Student: The target is a DUF4157 domain-containing protein from Cytophagales: MKFKGFLLNVSFLWVEGMAFFPFILLRHKSPDRFLLNHERIHLKQQLELGLILFYIWYLTEYLIRLARYRKHYLAYLHISFEKEAYQNQGDLDYLKTRTFWAFWKYL
The starting design is a 74-residue minibinder: SLSAALFFIRLQRAAIEAAEYPPDESAEVLEEAIEASANNGDPNARIFLSLLRSGEIEISFINLDGFDEEEENQ

The two are predicted to dock like this:
Amino acid sequence: MKFKGFLLNVSFLWVEGMAFFPFILLRHKSPDRFLLNHERIHLKQQLELGLILFYIWYLTEYLIRLARYRKHYLAYLHISFEKEAYQNQGDLDYLKTRTFWAFWKYL
Amino acid sequence: SLSAALFFIRLQRAAIEAAEYPPDESAEVLEEAIEASANNGDPNARIFLSLLRSGEIEISFINLDGFDEEEENQ
Repeated sequence: MKFKGFLLNVSFLWVEGMAFFPFILLRHKSPDRFLLNHERIHLKQQLELGLILFYIWYLTEYLIRLARYRKHYLAYLHISFEKEAYQNQGDLDYLKTRTFWAFWKYL
Repeated sequence: SLSAALFFIRLQRAAIEAAEYPPDESAEVLEEAIEASANNGDPNARIFLSLLRSGEIEISFINLDGFDEEEENQ
């Protein structure tokens, strides 16, 4: 079964892109292909954990990293989900070989 | 609000169902579901539909497994 979804181009989006299974939300209509791949990786993470658990885990990690680094951007970059996505967004075939719960390696 | 949260849950479910349709039909199926909800009086669906009509939100289908051909041919 193919992994299918929808792009929502949201002109007022406060970030460049975000993932909300089965949606990828984008501020701009012609996203960089690596940004798009970044969000595809997030959709896979959400599919594996379920949307609710994904965001609870994401927020928990964010708060832990925020307490440690005291800076939003540093906290964001150290979230395991974001580390996986950033390190692999340049490999457009990454999802073909991605292992189940791959984000775990980035904690 | 509770009513907005329920709308987003229904939107997610509608999208999952719409994705079962062929790629050239799926976005329309989703938009029709939103229109039906708005016509039924859901104020959140009406807001969402107005954003679609104004162009502030646009919906398109994407194959999340395949990244290679369609996105590279621009």
Where do they meet?

Tutor: The binder's strand, around residues 57 to 62, pairs with a target strand, and backbone hydrogen bonds extend from target Phe3 to Ser11. The binder's first two helices cover target Phe6, Phe21, Pro22 and Phe23, while the loop after its strand reaches the target helix carrying Leu36, Arg40 and Leu43. All structures here are modeled, so every effect on binding is a prediction rather than a measurement.

Student: Does p.Leu51Arg in the binder weaken binding?

Tutor: No, predicted binding looks unaffected. In the binder's third helix, arginine rests against target Phe12 as leucine does, perhaps using the nonpolar part of its side chain. The starting sequence remains the working design.

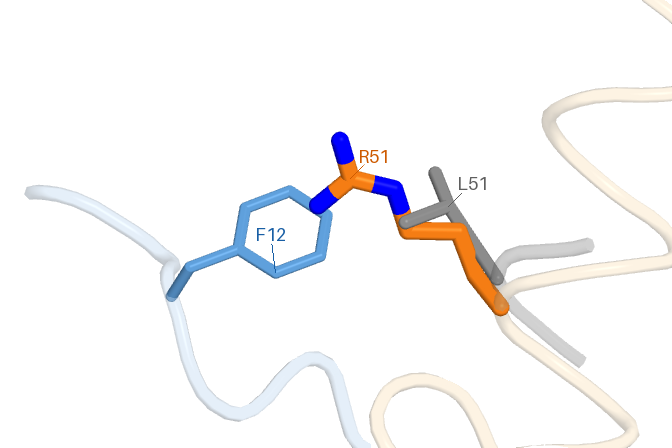
Binder change p.Leu51Arg beside target Phe12, with the old side chain gray, the new one orange and the target blue. Throughout, dashed lines are the polar contacts of just the one model drawn; the description keeps to bonds found in a majority of the models.

Student: Is binding increased, decreased or unchanged with p.Leu64Ile/p.Glu72Leu?

Tutor: Increased, in the prediction. Binder loop residue 64 keeps its backbone bond to target Phe3 and adds target Phe21 to its packing. In the fourth helix, Leu72 meets target Leu92, where glutamate has no steady partner. Either hydrophobic gain could contribute, and this candidate becomes the working design.

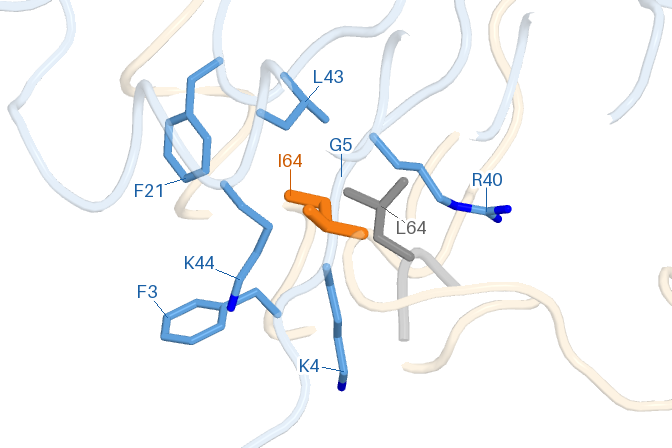
Binder change p.Leu64Ile among target Phe3, Phe21 and Leu43.

Student: Does p.Ile62Phe leave binding intact?

Tutor: No, it impairs predicted binding. This strand residue stays against target Gly5, Phe6, Leu7 and Arg40, but trades Leu36 for Ile24 and Leu43. The space between the target's strand and helix seems to suit a branched aliphatic chain better than a rigid ring. Ile62 stays.

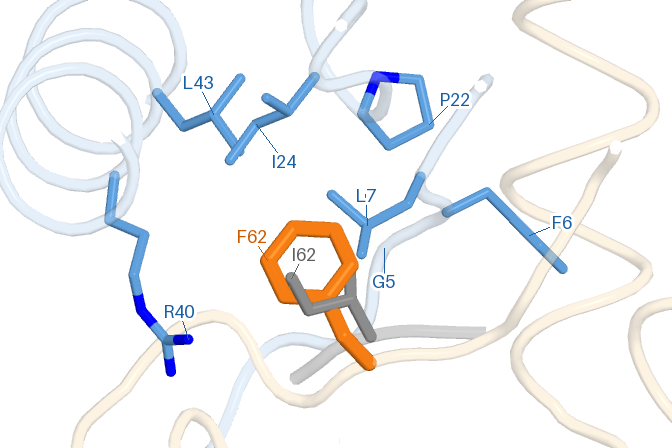
Binder change p.Ile62Phe near target Gly5, Leu7, Ile24 and Leu43.

Student: What about p.Leu51Trp/p.Ile59Phe: good idea or bad idea for binding?

Tutor: Bad idea; predicted binding drops sharply. Trp51 still touches target Phe12, but strand residue 59 loses target Phe6 and keeps only Leu8. Binder Ala19 loses Phe6 too. Extra bulk may disturb that cluster, though neither change is isolated, and neither is kept.

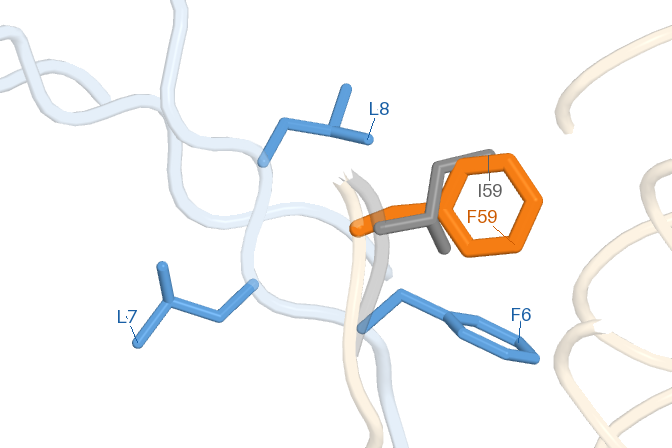
Binder change p.Ile59Phe beside target Phe6, Leu7 and Leu8.

Student: Does p.Leu30Phe/p.Ser60Ile weaken binding?

Tutor: Yes, greatly, in the model. Phe30 in the second helix retains leucine's partners, target Phe6 and Phe23, and Ile60 adds packing to its backbone bond with target Leu7. Yet binder Ala19 loses target Phe6, and binder Ile57 loses target Val10. Larger residues may shift the surrounding fit. Both changes are dropped.

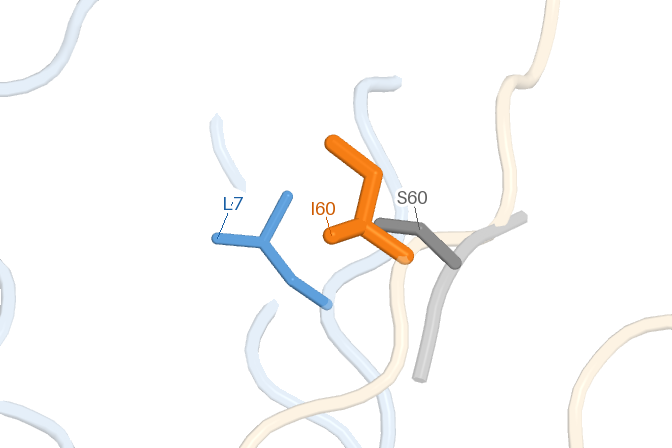
Binder change p.Ser60Ile beside target Leu7.

Student: How would you classify the effect of p.Ala18Met/p.Ser26Gly?

Tutor: A large predicted decrease. Both helical positions face target Phe6. Met18 maintains contact, while Gly26 only grazes it. Methionine may crowd the ring, and glycine may loosen the second helix. The working design stands.

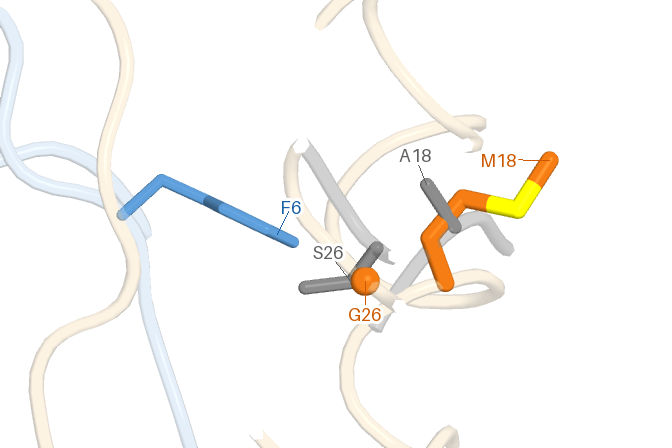
Binder changes p.Ala18Met/p.Ser26Gly around target Phe6.

Student: Is binding intact after p.Glu58Pro/p.Ser60Ala?

Tutor: No, it is predicted to suffer. Both strand positions keep their backbone bonds, to target Asn9 and Leu7, but proline gives up the salt bridge to target Lys29. Binder Glu56 also loses its bonds to target Ser11, suggesting that this end of the pairing frays. Neither change carries forward.

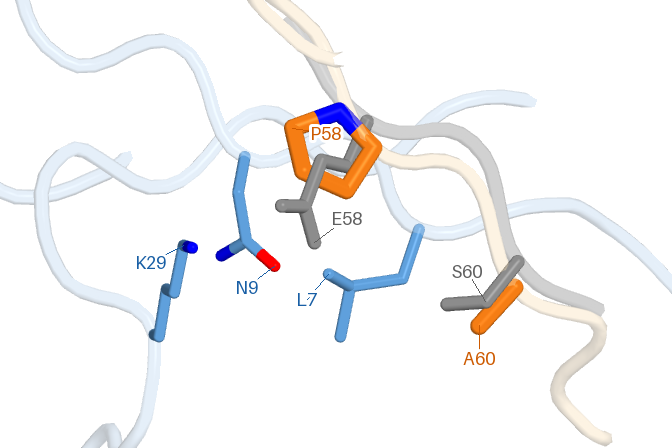
Binder changes p.Glu58Pro/p.Ser60Ala with target Leu7, Asn9 and Lys29.

Student: Is p.Ile62Ser/p.Gln74Trp a good idea or a bad one?

Tutor: A bad one; modeled binding falls steeply. Ser62 keeps the backbone bond to target Gly5 but none of isoleucine's packing. Terminal Trp74 reaches target Leu7, where glutamine has no steady contact. Emptying the hydrophobic space at 62 is a plausible cause, though it is not isolated. The candidate is set aside.

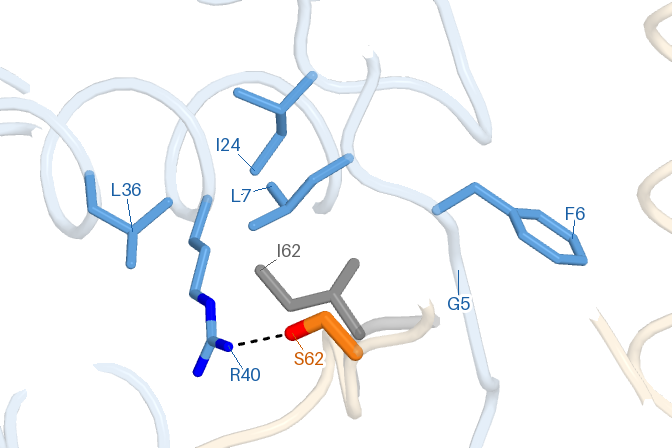
Binder change p.Ile62Ser among target Gly5, Phe6, Leu7, Leu36 and Arg40.

Student: Does p.Ile57Val weaken binding?

Tutor: No, computed binding is about the same. Valine is one carbon smaller but still touches target Val10 and Phe12, and it shares the beta branching that suits a strand. The working design keeps Ile57.

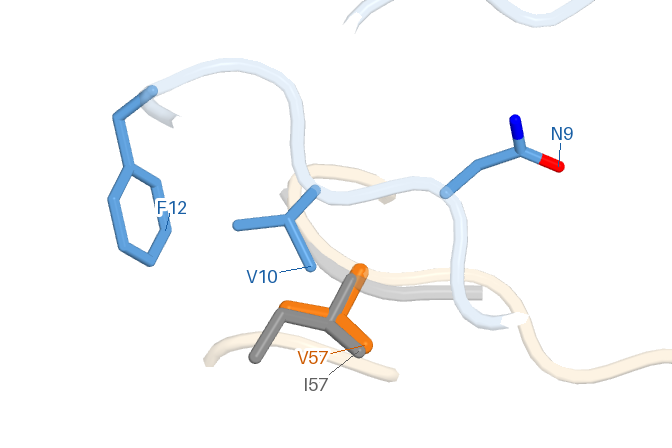
Binder change p.Ile57Val beside target Val10 and Phe12.

Student: Does binding rise, fall or hold with p.Ala19Glu/p.Gln74Tyr?

Tutor: It is predicted to fall a long way. Ala19, in the first helix, lies against target Lys4 and Phe6. Glutamate bonds to the Lys4 backbone and touches Phe3 but leaves Phe6, as do binder Ala18 and Ile59. Tyr74, like glutamine, finds no steady partner. A charge beside the ring may be the problem. Neither change stays.

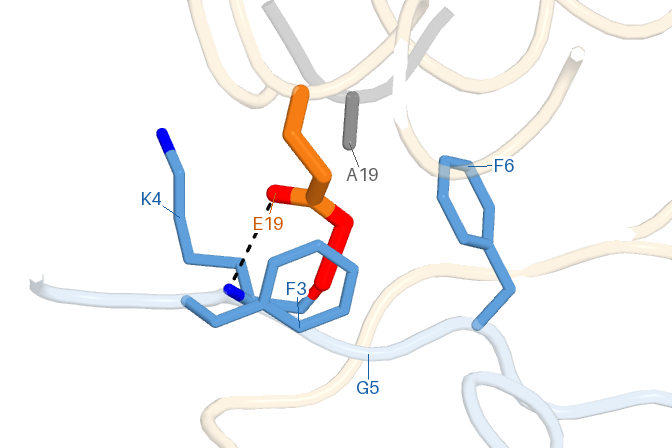
Binder change p.Ala19Glu near target Phe3, Lys4 and Phe6.

Student: Does p.Ile57Phe/p.Asn63Ile leave binding intact?

Tutor: No, predicted binding is badly impaired. Phe57 adds target Leu8 to Val10 and Phe12, but binder Ile59 loses Leu8, as if displaced. Further along the strand, Ile63 lacks the bond that asparagine's backbone makes to target Arg40. Either could matter, and both are discarded.

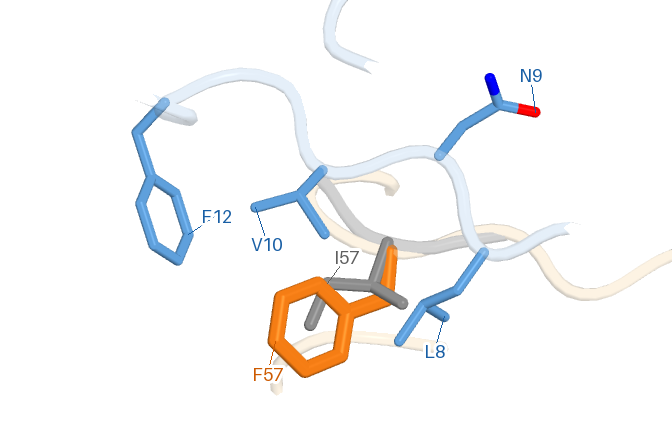
Binder change p.Ile57Phe with target Leu8, Val10 and Phe12.

Student: And p.Ser26Ala, good idea or bad?

Tutor: Neither, really. Predicted binding holds steady. Alanine sits against target Phe6 as serine does, so the hydroxyl seems dispensable. Binder Ile62 trades target Leu36 and Arg40 for Ile24 at no evident cost. Ser26 remains.

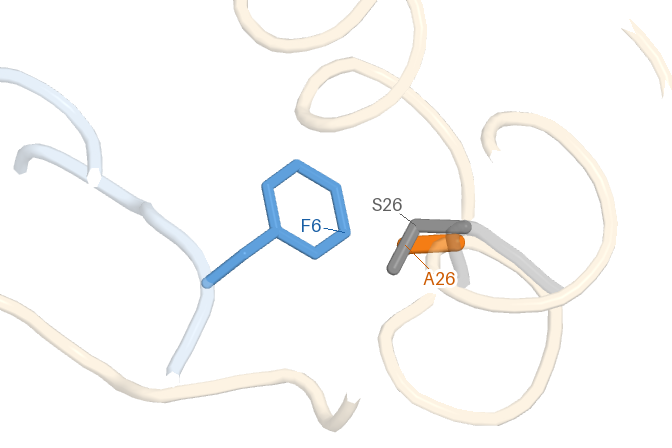
Binder change p.Ser26Ala beside target Phe6.

Student: Does p.Ala15Ile/p.Ser60Trp weaken binding?

Tutor: Yes, severely, by prediction. The model cannot place this candidate reliably, so there are no new contacts to interpret. Ala15 in the first helix nestles among target Phe6, Pro22 and Phe23, where isoleucine may not fit, but tryptophan opposite target Leu7 could also be responsible. Both are rejected.

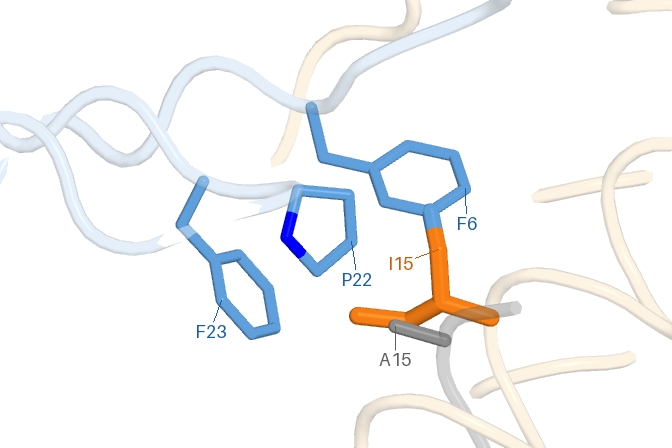
Binder change p.Ala15Ile with target Phe6, Pro22 and Phe23.

Student: Classify binding with p.Leu72Val as increased, decreased or unchanged.

Tutor: Essentially unchanged, in the model. Valine loses target Leu92 and merely brushes target Arg33, which suggests that leucine's contact here contributes little. Leu72 is retained.

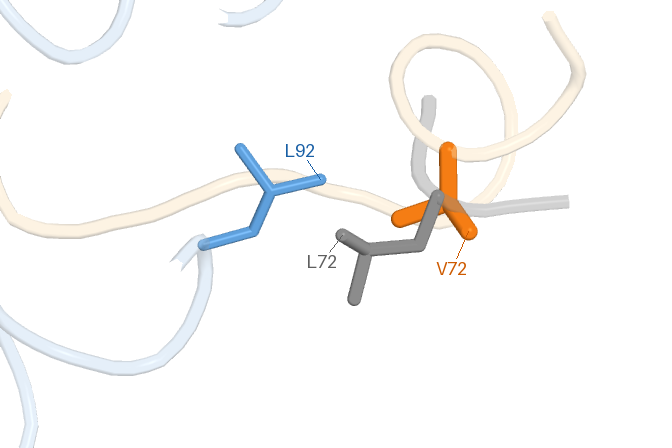
Binder change p.Leu72Val near target Leu92.

Student: Does binding stay intact with p.Ile64Thr/p.Gly66Lys?

Tutor: No, it is expected to weaken. Ile64 touches target Phe3, Lys4, Gly5, Phe21 and Leu43, whereas the smaller, more polar threonine holds only Phe3. Lys66 loses glycine's backbone bond to target Arg40. The loop probably sits less snugly, and the working design stands.

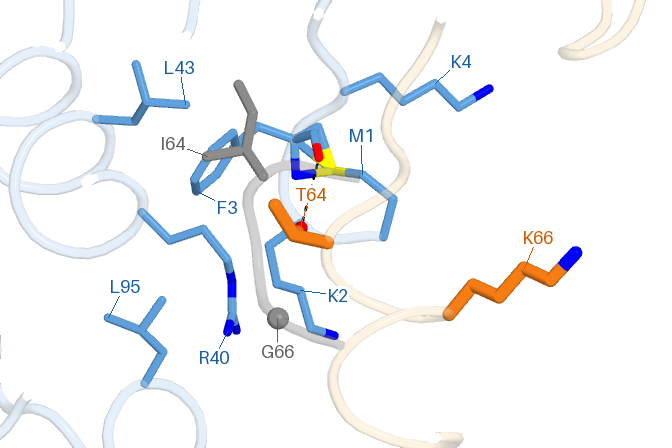
Binder changes p.Ile64Thr/p.Gly66Lys near target Phe3, Arg40 and Leu43.

Student: Is p.Ala27Met/p.Asp65Ile good or bad for binding?

Tutor: Bad; predicted binding drops. Met27 in the second helix presses on target Phe6, which alanine hardly reaches, while binder Ala19 loses that ring. Loop residue Ile65 meets target Phe3 and Leu95 but gives up aspartate's hydrogen bond to the Phe3 backbone and salt bridge to target Lys44. The new packing may not repay those losses. Neither change is adopted.

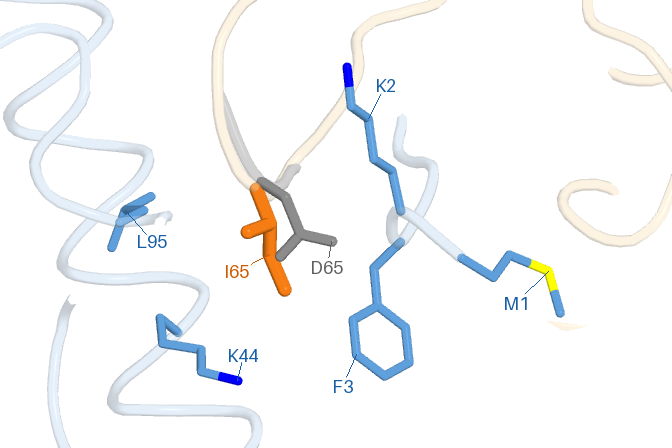
Binder change p.Asp65Ile among target Phe3, Lys44 and Leu95.

Student: Does p.Ile9Arg/p.Gly66Glu weaken binding?

Tutor: No, it strengthens predicted binding, though the changed residues' contacts do not explain why. Position 9 in the first helix has no steady target contact either way, and Glu66 only skims target Arg40, to which glycine's backbone bonds. The benefit may be indirect: binder Phe8 gains target Phe20 and target Leu51, and binder Ile64 gains target Lys44. Both changes join the working design.

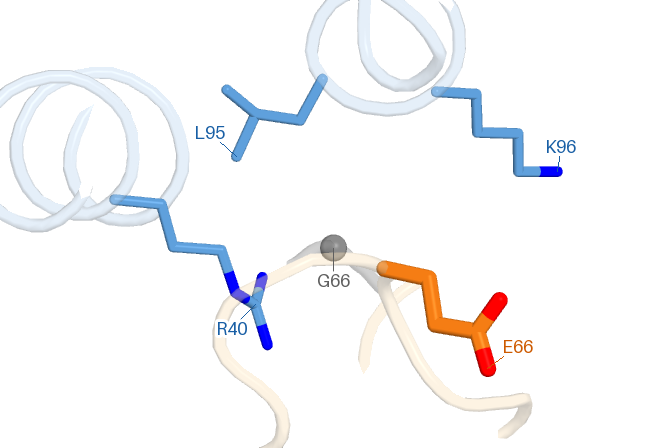
Binder change p.Gly66Glu near target Arg40, Leu95 and Lys96.

Student: Is binding increased, decreased or unchanged by p.Phe67Tyr?

Tutor: Increased, as modeled. This loop residue's ring stays against target Arg40 and Leu92, exchanges target Arg33 and Leu36 for Asn37 and Leu95, and now hydrogen-bonds to Asn37. Tyrosine's hydroxyl seems to suit this partly polar surface. The backbones of binder Glu71 and Gln74 also gain bonds to target Arg33. The change is carried forward.

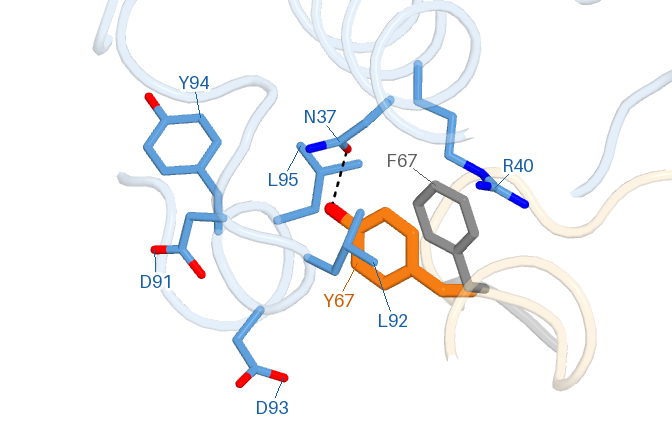
Binder change p.Phe67Tyr among target Asn37, Arg40, Leu92 and Leu95.

Student: Does p.Glu58Gly/p.Ser60Lys leave binding intact?

Tutor: No, it impairs predicted binding. The backbone bonds to target Asn9 and Leu7 persist, and Lys60 leans on Leu7, but the salt bridge to target Lys29 disappears. That loss, glycine's flexibility or the added positive charge could each contribute. Neither change is kept.

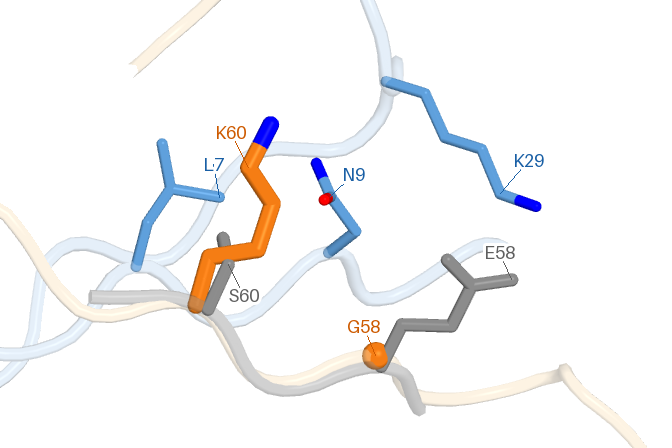
Binder changes p.Glu58Gly/p.Ser60Lys with target Leu7, Asn9 and Lys29.

Student: Which design comes out best overall?

Tutor: The one carrying p.Ile9Arg/p.Leu64Ile/p.Gly66Glu/p.Phe67Tyr/p.Glu72Leu. It is predicted to bind far better than the start, with a confidently modeled interface. In this complex, binder Glu66 also forms a salt bridge with target Lys2, and binder Glu71 with target Arg40.
Its sequence is: SLSAALFFRRLQRAAIEAAEYPPDESAEVLEEAIEASANNGDPNARIFLSLLRSGEIEISFINIDEYDEEELNQ

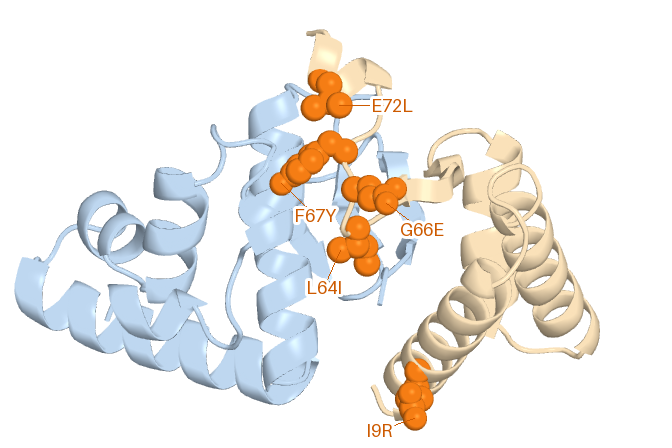
The whole final complex, with the target pale blue, the binder pale orange and side chains that differ from the start as orange spheres.

Student: So what does this target want from a binder?

Tutor: The predictions favor backbone pairing along target Phe3 to Ser11, supported by branched aliphatic side chains at binder positions 57, 59, 62 and 64. Isoleucine serves at each, and valine also suffices at 57. Around target Phe6 and Phe23, they favor small binder residues at 15, 18 and 19, serine or alanine at 26, and leucine at 30. At the polar margins, they favor binder Tyr67 against target Asn37, and acidic residues at 58 and 65 facing target Lys29 and Lys44. Binder positions 51 and 72 have some latitude, accepting arginine and valine respectively.

They disfavor aromatic replacements for the strand's isoleucines, bulk or charge crowding target Phe6, small polar residues at binder 62 or 64, and proline or glycine at 58. Most of those warnings come from paired changes and remain inferences. The predicted preferences for isoleucine over phenylalanine at 62, and tyrosine over phenylalanine at 67, each rest on a single change.